The binder covers a largely helical surface, bordered by loops, on a DUF4760 domain-containing protein from an unclassified Micromonospora. It is a 65-residue minibinder that meets this target through its first helix, third helix and tail. Every structure and outcome here is a computer model's view of the interface, not a laboratory measurement.

Target sequence: MTVVFAVRQLRSAQTANQTLVAIELLTRDRSSDEFIRAEDFVLNELAARHPPPGISVSALPVEARHHVVRLSLYYNGLGQMLAFEAVDPRLLMGTVSYRSRQAWRILEPYILAERAQRGETYLSHFEHLVHTATHNPWATAVRKFDLKHFASYPADLGMNDSVTKAKSREHEIA

Starting binder: NDERKLVGLNMIIISYRALLTDDPEAAFEKGYKRVRAKFPDISDDEWDEVKRFFQRELKLFTFDD

Predicted starting complex, target first:
């Protein structure tokens, strides 16, 4: 009895520790100079310097490709965590929903072109993260946690109405 | 189950960290061996599937030039 209890306590501690390591990775990596520069390049320079369509990730110059890969690696890893049910999806959506959707919108033409060479599943976990973010109501997080706001607080923060509508229905049902 | 989710999380973390090193394949192999040793109840066949999956994911971030 005591040995079985001790083994379960050890496994519970291992799970909590690995979850904390994953959260640290999510927050620390996102704050790194390398990530910030990669995100800035992708969001603000990539399409102007290397206009889509017709350019795959492999075809980008090495420096541009490093930024694209760095950002894609991060979001694809989060998509894997989501797909493996390794972390609470609400933590991911509250943290990266907006930025992951921005990054995908810009990267999509390059990723689709790369799929011609690498197959349809290239960066499919990144796509999974973004699809989930698009269809998972972030506005429900605001309502579920009763977040305080000023009177002029934007209700959708630029999100589409169907996402907001779905989250309102979810709250009503709960 | 909870054990497989923990295995998945460990493999995601070591794969991610490996890709940030100068030699991703060597770093992955080292991390894989450490994770595998922590979960002796997982079958060899299942480990082969897990390893193959993450090795394929590693290749998505390598280029020939």
């Amino acid at each position: 009895m005591t040995v079985v209890f001790a083994v379960r306590q050890l496994r519970s501690a291992q799970t909590a520790n690995q979850t904390l390591v994953a959260i640290e990775l999510l927050t620390r990596d996102r704050s790194s100079d390398e990530f910030i520069r990669a995100e800035d390049f992708v969001l603000n320079e990539l399409a102007a310097r290397h206009p889509p369509p017709g350019i795959s990730v492999s075809a980008l110059p090495v420096e541009a490709r490093h930024h694209v890969v760095r950002l894609s690696l991060y979001y694809n890893g989060l998509g894997q965590m989501l797909a493996f049910e390794a972390v609470d999806p609400r933590l991911l959506m509250g943290t990266v929903s907006y930025r992951s959707r921005q990054a995908w919108r810009i990267l999509e033409p390059y990723i689709l072109a790369e799929r011609a060479q690498r197959g349809e599943t290239y960066l499919s976990h990144f796509e999974h993260l973004v699809h989930t973010a698009t269809h998972n109501p972030w506005a429900t997080a605001v309502r579920k946690f009763d977040l305080k706001h000023f009177a002029s607080y934007p209700a959708d923060l630029g999100m589409n109405d169907s996402v907001t509508k779905a989250k309102s229905r979810e709250h009503e049902i709960a | 189950n909870d054990e497989r989710k923990l295995v998945g999380l460990n493999m995601i973390i070591i794969s991610y960290r490996a890709l940030l090193t100068d030699d991703p394949e060597a770093a992955f192999e080292k991390g894989y061996k450490r994770v595998r040793a922590k979960f002796p109840d997982i079958s060899d066949d299942e480990w082969d599937e897990v390893k193959r999956f993450f090795q394929r994911e590693l290749k998505l971030f390598t280029f020939d030039d």

Each step mutates the best binder so far, called the parent sequence, and is judged against it.

Q: Does Glu3Leu + Ile12Thr affect how the binder binds the target?

A: It doesn't appear to in the prediction, so the parent sequence stays. Both sites lie in the first helix. Glu3 only grazes the target's Arg11, and leucine finds no lasting partner. Ile12 rests against the target's Gln80, Met81 and Phe84; the smaller, more polar threonine trades Phe84 for Gly77.

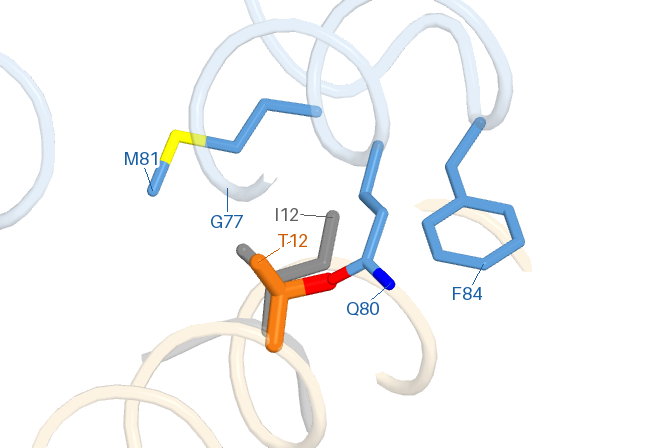
Ile12Thr, with the old side chain gray, the new one orange and the target's Gly77, Gln80, Met81 and Phe84 blue. Throughout, dashed lines are the polar contacts of just the one model drawn; the discussion ignores those that don't recur across predictions.

Q: Is Asp2Glu + Leu60Ser likely to be harmful to binding?

A: No, it is predicted to be beneficial, and both mutations carry forward. Asp2 has no steady partner, whereas the longer glutamate hydrogen-bonds to the target's Thr15. In the third helix, Ser60 touches the target's Tyr122 as leucine does. The added reach may help, but neither mutation is tested alone.

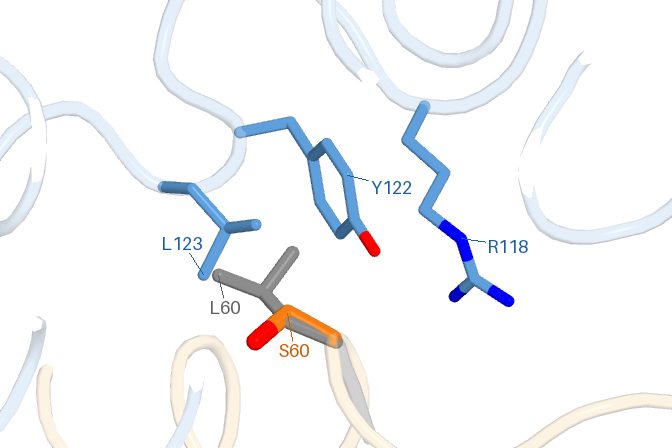
Leu60Ser beside the target's Arg118, Tyr122 and Leu123.

Q: Does Glu57Asp render the binder less effective at binding the target?

A: Yes, the model rates it less effective, and it is dropped. From the third helix, Glu57 hydrogen-bonds to the target's Asn76 and Gln80. Aspartate retains only the Gln80 bond. With the charge unchanged, the shorter reach is the likely cause.

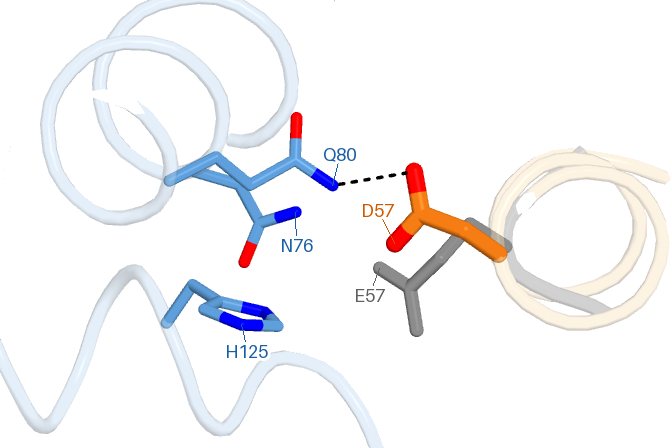
Glu57Asp with the target's Asn76, Gln80 and His125.

Q: Does Lys59Met + Phe61Tyr make this binder stickier to the target?

A: No, it is predicted to be less sticky, so neither is kept. Either residue at third-helix position 59 merely brushes the target's Arg118. Phe61 lies against the target's Val69, Ser72, Leu73, Asn76 and Leu123. Tyrosine hydrogen-bonds to Asn76 and meets Tyr122 but leaves Val69 and Ser72. Its hydroxyl may displace the ring, though Met59 could share the blame.

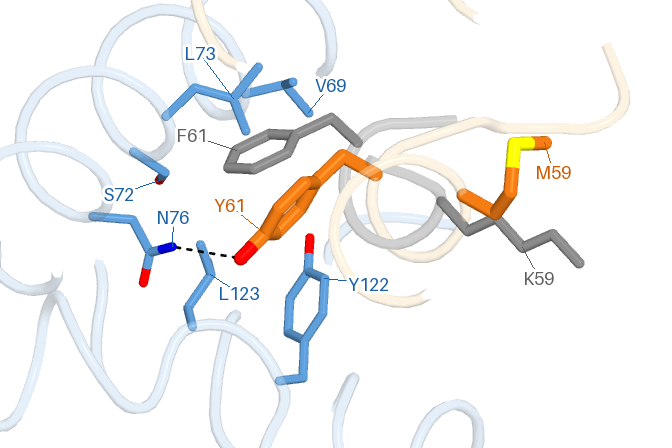
Phe61Tyr and Lys59Met, with the target's Val69, Ser72, Leu73, Asn76, Tyr122 and Leu123.

Q: Does Ile12Val weaken or strengthen binding to the target?

A: It strengthens predicted binding and joins the parent sequence. Valine retains isoleucine's contacts with the target's Gln80, Met81 and Phe84 and adds Gly77, although the binder's Leu6 leaves the target's Gln14. A smaller side chain may let the helix settle closer. Similarly sized threonine also reaches Gly77, but it is more polar and misses Phe84.

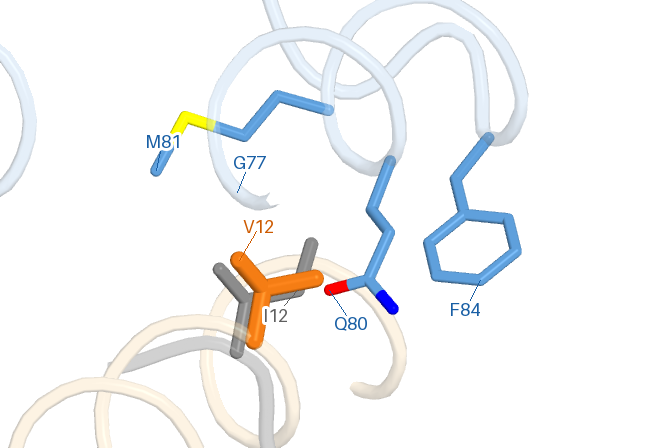
Ile12Val among the target's Gly77, Gln80, Met81 and Phe84.

Q: Does Phe61His affect how the binder binds the target?

A: It seems to: modelled binding improves, and His61 is kept. Histidine stays against the target's Leu73 and Leu123 while exchanging Asn76 for Tyr122. Far away, the binder's Glu2 gains the target's Gln14 and Gln18, while Lys5 loses its salt bridge to the target's Glu85. Tyrosine also reaches Tyr122, so the compact ring or the shifted pose is the likelier explanation.

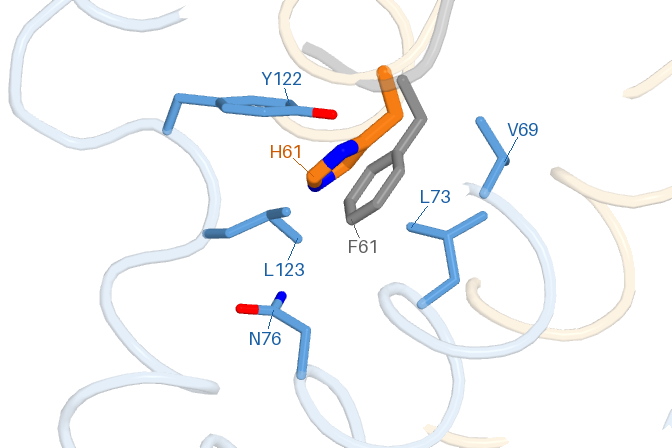
Phe61His with the target's Leu73, Asn76, Tyr122 and Leu123.

Q: Is Phe53Leu + Phe63Asp likely to be harmful to binding?

A: Yes, it is predicted to be very harmful and is discarded. Phe53, in the third helix, leans on the target's Gln80 and Phe84. Phe63, in the tail, nestles among the target's Val57, Ser58, Arg65, Val69 and Arg118. The model cannot place the mutant reliably, so its contacts are unknown. Losing either ring could be responsible.

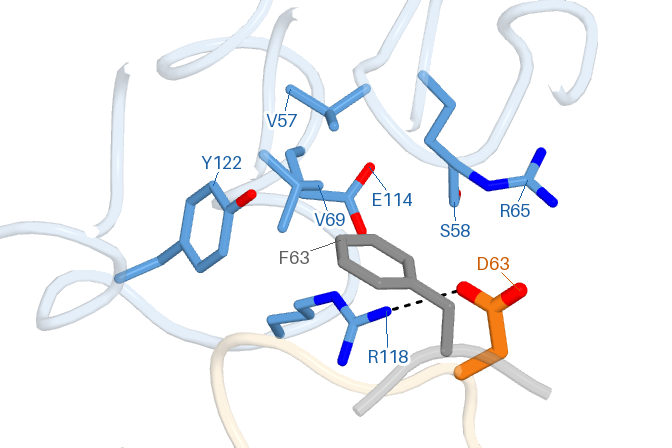
Phe63Asp with the target's Val57, Ser58, Arg65, Val69 and Arg118.

Q: Does Arg17Tyr render the binder less effective at binding the target?

A: Yes, predicted binding is less effective, so arginine stays. From the first helix, Arg17 forms salt bridges with the target's Glu24 and Asp29, despite the like charge of nearby Arg28. Tyrosine replaces these with a contact to the target's Leu25. This acidic spot seems to prefer a positive charge to a neutral ring.

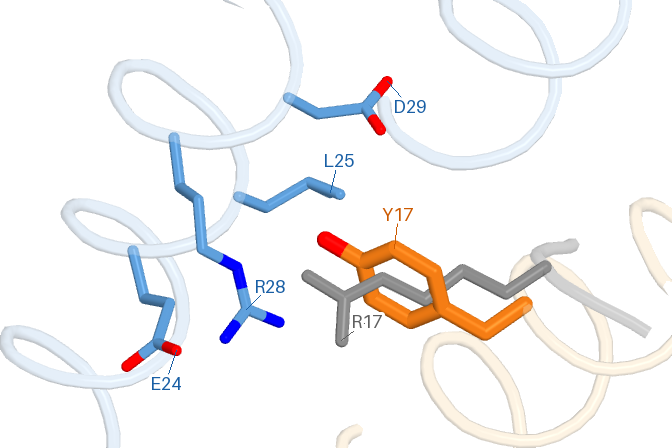
Arg17Tyr facing the target's Glu24, Leu25, Arg28 and Asp29.

Q: Does His61Met + Phe63Val make this binder stickier to the target?

A: No, it is predicted to be far less sticky, and the parent sequence stands. Met61 holds the target's Leu73 and Leu123 but swaps Tyr122 for Asn76. Val63 reaches only the target's Arg65, suggesting it is too small for phenylalanine's niche. Methionine's share of the loss is unknown.

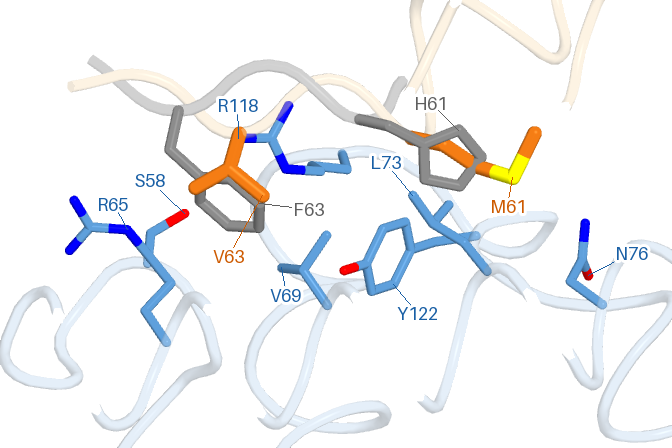
His61Met and Phe63Val, with the target's Arg65, Val69, Leu73, Asn76, Arg118 and Tyr122.

Q: Does Leu19Phe + Asp65Ser weaken or strengthen binding to the target?

A: It greatly weakens modelled binding and is set aside. At first-helix position 19, either side chain touches the target's Leu73. At the tail's tip, serine gives up Asp65's salt bridge to the target's Arg65. The binder's Glu2 also loses its partners. The missing charge, crowding by the ring, or both may be responsible.

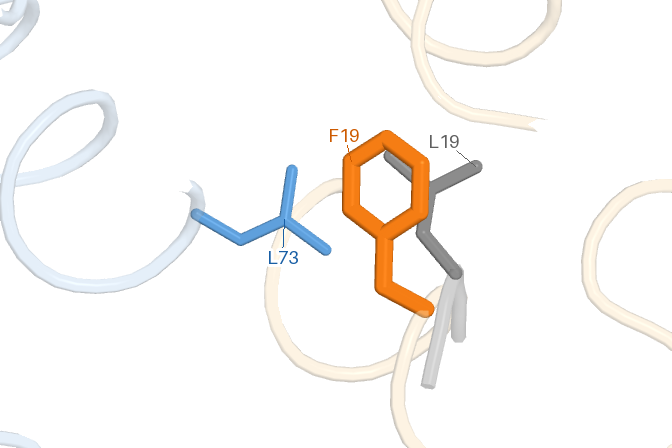
Leu19Phe next to the target's Leu73.

Q: Does Glu2Lys + Phe53Ile affect how the binder binds the target?

A: It seems to: predicted binding weakens sharply, so both are dropped. Glu2 touches the target's Gln14 and hydrogen-bonds to Gln18, while Phe53 covers the target's Gln80 and Phe84. Neither replacement holds a steady contact. Lysine cannot accept hydrogen bonds as a carboxylate does, and isoleucine lacks the ring's breadth; either may matter.

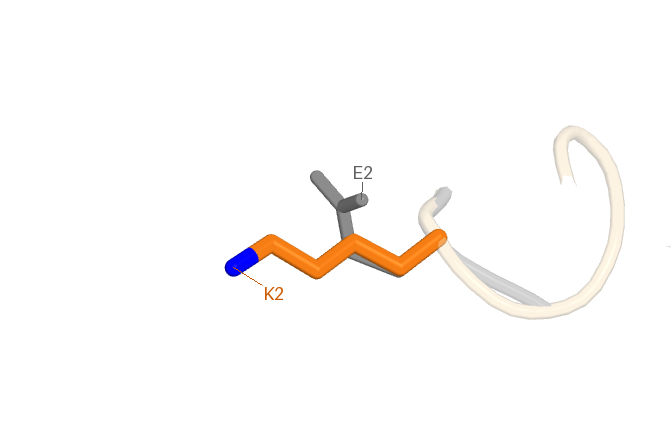
Glu2Lys, with the old binder laid onto the new pose and no target residue near enough to draw.

Q: Is Gly8Leu + Ser60Leu likely to be harmful to binding?

A: No, the model finds it beneficial, and both enter the parent sequence. In the first helix, leucine reaches the target's Phe84 where glycine has no steady contact. Restored Leu60 keeps serine's backbone hydrogen bond to the target's Arg118 and adds side-chain contact with Arg118 and Tyr122. Greater surface coverage plausibly helps, but the credit cannot be divided.

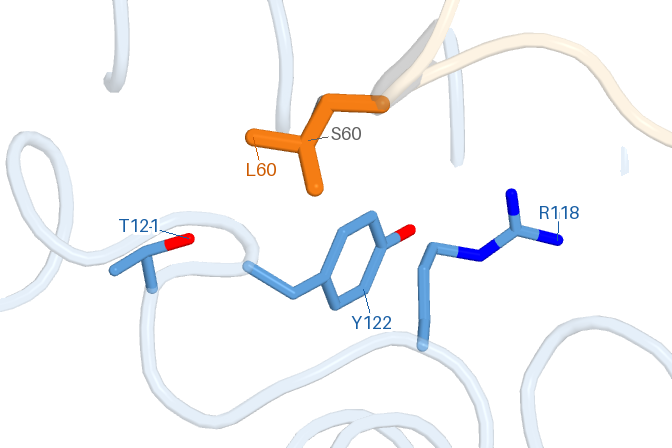
Ser60Leu beside the target's Arg118, Thr121 and Tyr122.

Q: Does Leu60Glu + Phe63Arg render the binder less effective at binding the target?

A: Yes, far less effective in the prediction, and neither is retained. Glu60 gains a hydrogen bond to the backbone of the target's Leu123 but stops lying against Arg118. Arg63 abandons phenylalanine's niche, only skimming Arg118, and the binder's Asp65 loses its salt bridge. Repulsion from the target's Arg65 and Arg118 is plausible, though Glu60 may contribute.

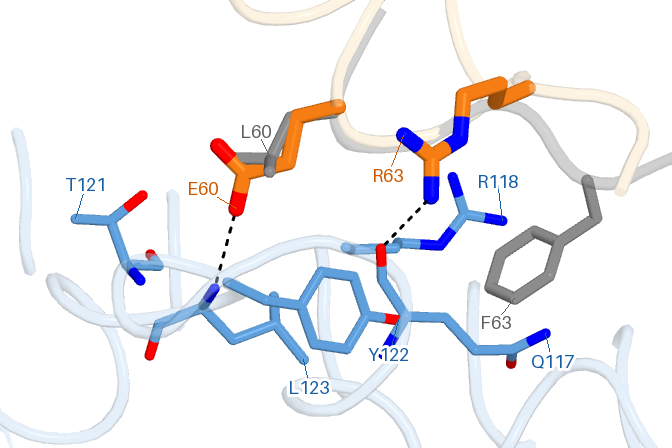
Leu60Glu and Phe63Arg near the target's Arg118, Tyr122 and Leu123, with the old binder laid onto the new pose.

Q: Does Leu60Met + Phe63Tyr make this binder stickier to the target?

A: No, it is predicted to be about equally sticky, so the parent sequence remains. Methionine reproduces leucine's contacts with the target's Arg118 and Tyr122. Tyr63 keeps phenylalanine's partners and adds a hydrogen bond to Tyr122. Both swaps roughly preserve size and character, which probably explains the tolerance.

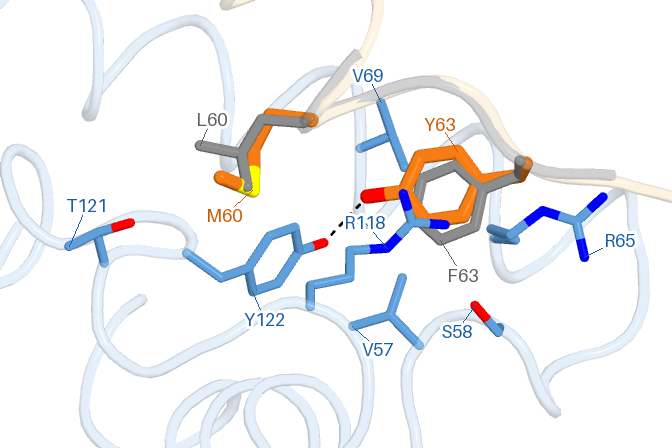
Leu60Met and Phe63Tyr, with the target's Val57, Ser58, Arg65, Val69, Arg118 and Tyr122.

Q: Does Lys33Ala + Thr62Ser weaken or strengthen binding to the target?

A: Neither; modelled binding is steady, and the pair is not adopted. Position 33, in the second helix, stays clear of the target. Tail residue 62 hydrogen-bonds to the target's Arg118 through its backbone, which serine supplies as well as threonine.

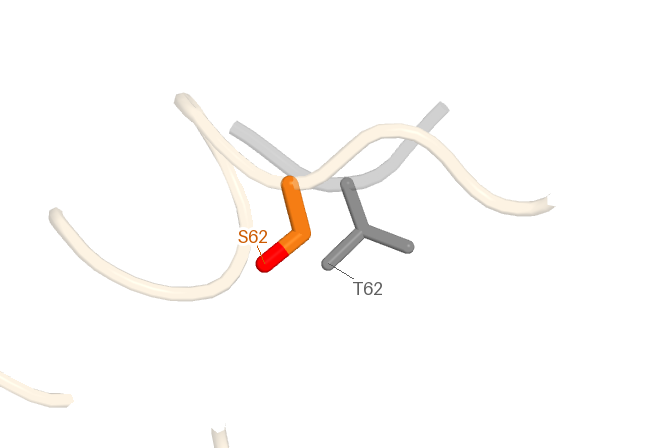
Thr62Ser, with no target residue near enough to draw.

Q: Does Leu8Asn + Leu60Val affect how the binder binds the target?

A: It doesn't appear to in the model, and both leucines stay. Asn8 still touches the target's Phe84, and Val60 retains the contacts with the target's Arg118 and Tyr122. Making contact at these sites may matter more than having leucine itself.

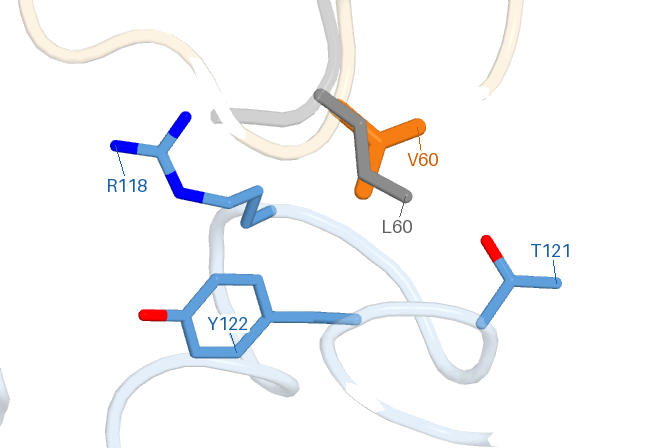
Leu60Val against the target's Arg118, Thr121 and Tyr122.

Q: Is Phe63Tyr on its own likely to be harmful to binding?

A: No, it is predicted to be neutral, and Phe63 remains. Tyrosine occupies the same niche, losing the target's Ser58 and again hydrogen-bonding to Tyr122. The ring seems to do the work, with no net benefit from the hydroxyl.

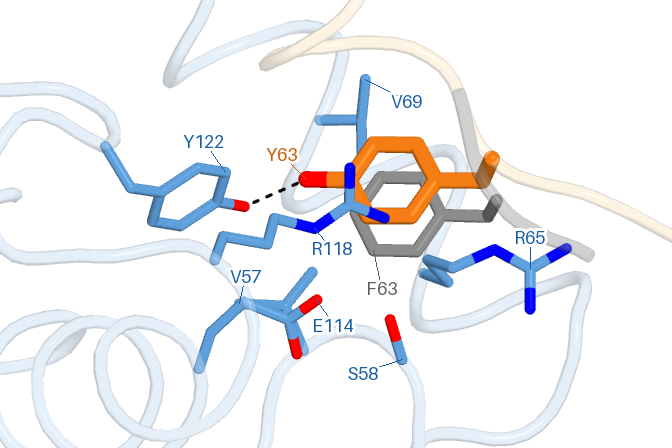
Phe63Tyr among the target's Val57, Ser58, Arg65, Val69, Arg118 and Tyr122.

Q: Does Leu9Ala + Tyr16Val render the binder less effective at binding the target?

A: Yes, the model rates it much less effective, and it is discarded. Both sites are in the first helix. Leu9 spans the target's Gln18, Val21, Met81, Ala86 and Val87; alanine keeps only Ala86. Tyr16 lies against the target's Leu25, Leu73 and Tyr74 and hydrogen-bonds to Asp29; valine meets Gly77 and Met81 instead. Shrinking both probably leaves the interface underfilled.

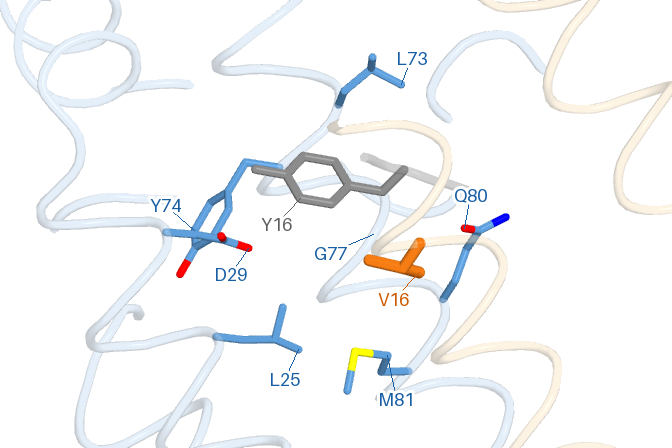
Tyr16Val with the target's Leu25, Asp29, Leu73, Tyr74, Gly77 and Met81.

Q: Does Leu9Trp + Tyr16Phe make this binder stickier to the target?

A: No, it is predicted to be much less sticky, and the parent sequence stays. Trp9 gains the target's Asn17 and a hydrogen bond to the Ala86 backbone but loses Met81 and Val87. Phe16 keeps the target's Leu25 and Tyr74, loses Leu73 and cannot hydrogen-bond to Asp29. Bulk alone seems insufficient: tryptophan may fit poorly, the hydroxyl may be needed, or both.

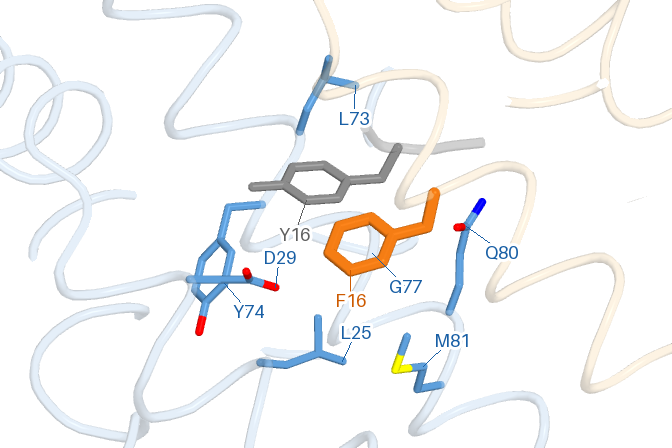
Tyr16Phe with the target's Leu25, Asp29, Leu73, Tyr74, Gly77 and Met81.

The best design carries Asp2Glu + Gly8Leu + Ile12Val + Phe61His, with position 60 back at leucine. It is predicted to bind far better than the starting binder, with a confidently modelled interface.

Final binder: NEERKLVLLNMVIISYRALLTDDPEAAFEKGYKRVRAKFPDISDDEWDEVKRFFQRELKLHTFDD

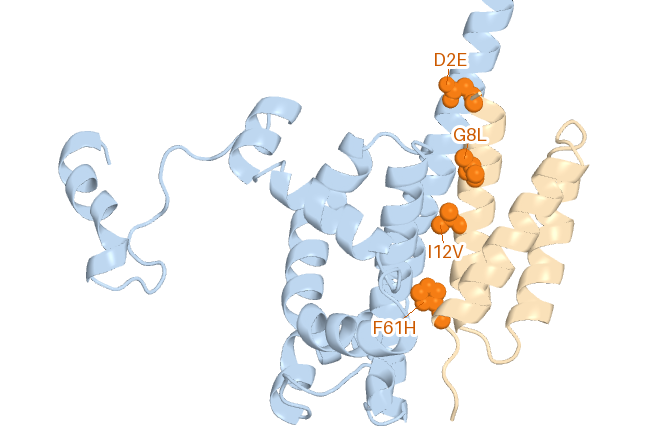
The final complex, with the target pale blue, the binder pale orange and side chains that differ from the start as orange spheres.

Along the binder's first helix, the predictions favor a small nonpolar residue at 12 against the target's Gly77, Met81 and Phe84, and arginine at 17 facing its Glu24 and Asp29. In the third helix, they favor glutamate's reach at 57 and histidine's compact ring at 61. Each of these preferences rests on a single mutation.

Paired mutations suggest keeping the binder's Glu2, Leu9, Tyr16, Leu19, Phe53 and Asp65, without proving each separately. Position 63 appears to need an aromatic ring, phenylalanine or tyrosine, between the target's Val69 and Arg118. There is more freedom at 8 (leucine or asparagine), 60 (leucine, methionine or valine) and 62 (threonine or serine).

The predictions discourage small or charged residues at 63, aliphatic replacements at 53, resizing Leu9 while altering Tyr16, and removing the binder's salt bridges at 17 and 65. They also show that a new hydrogen bond is no guarantee of a gain, especially when it comes at the cost of close packing.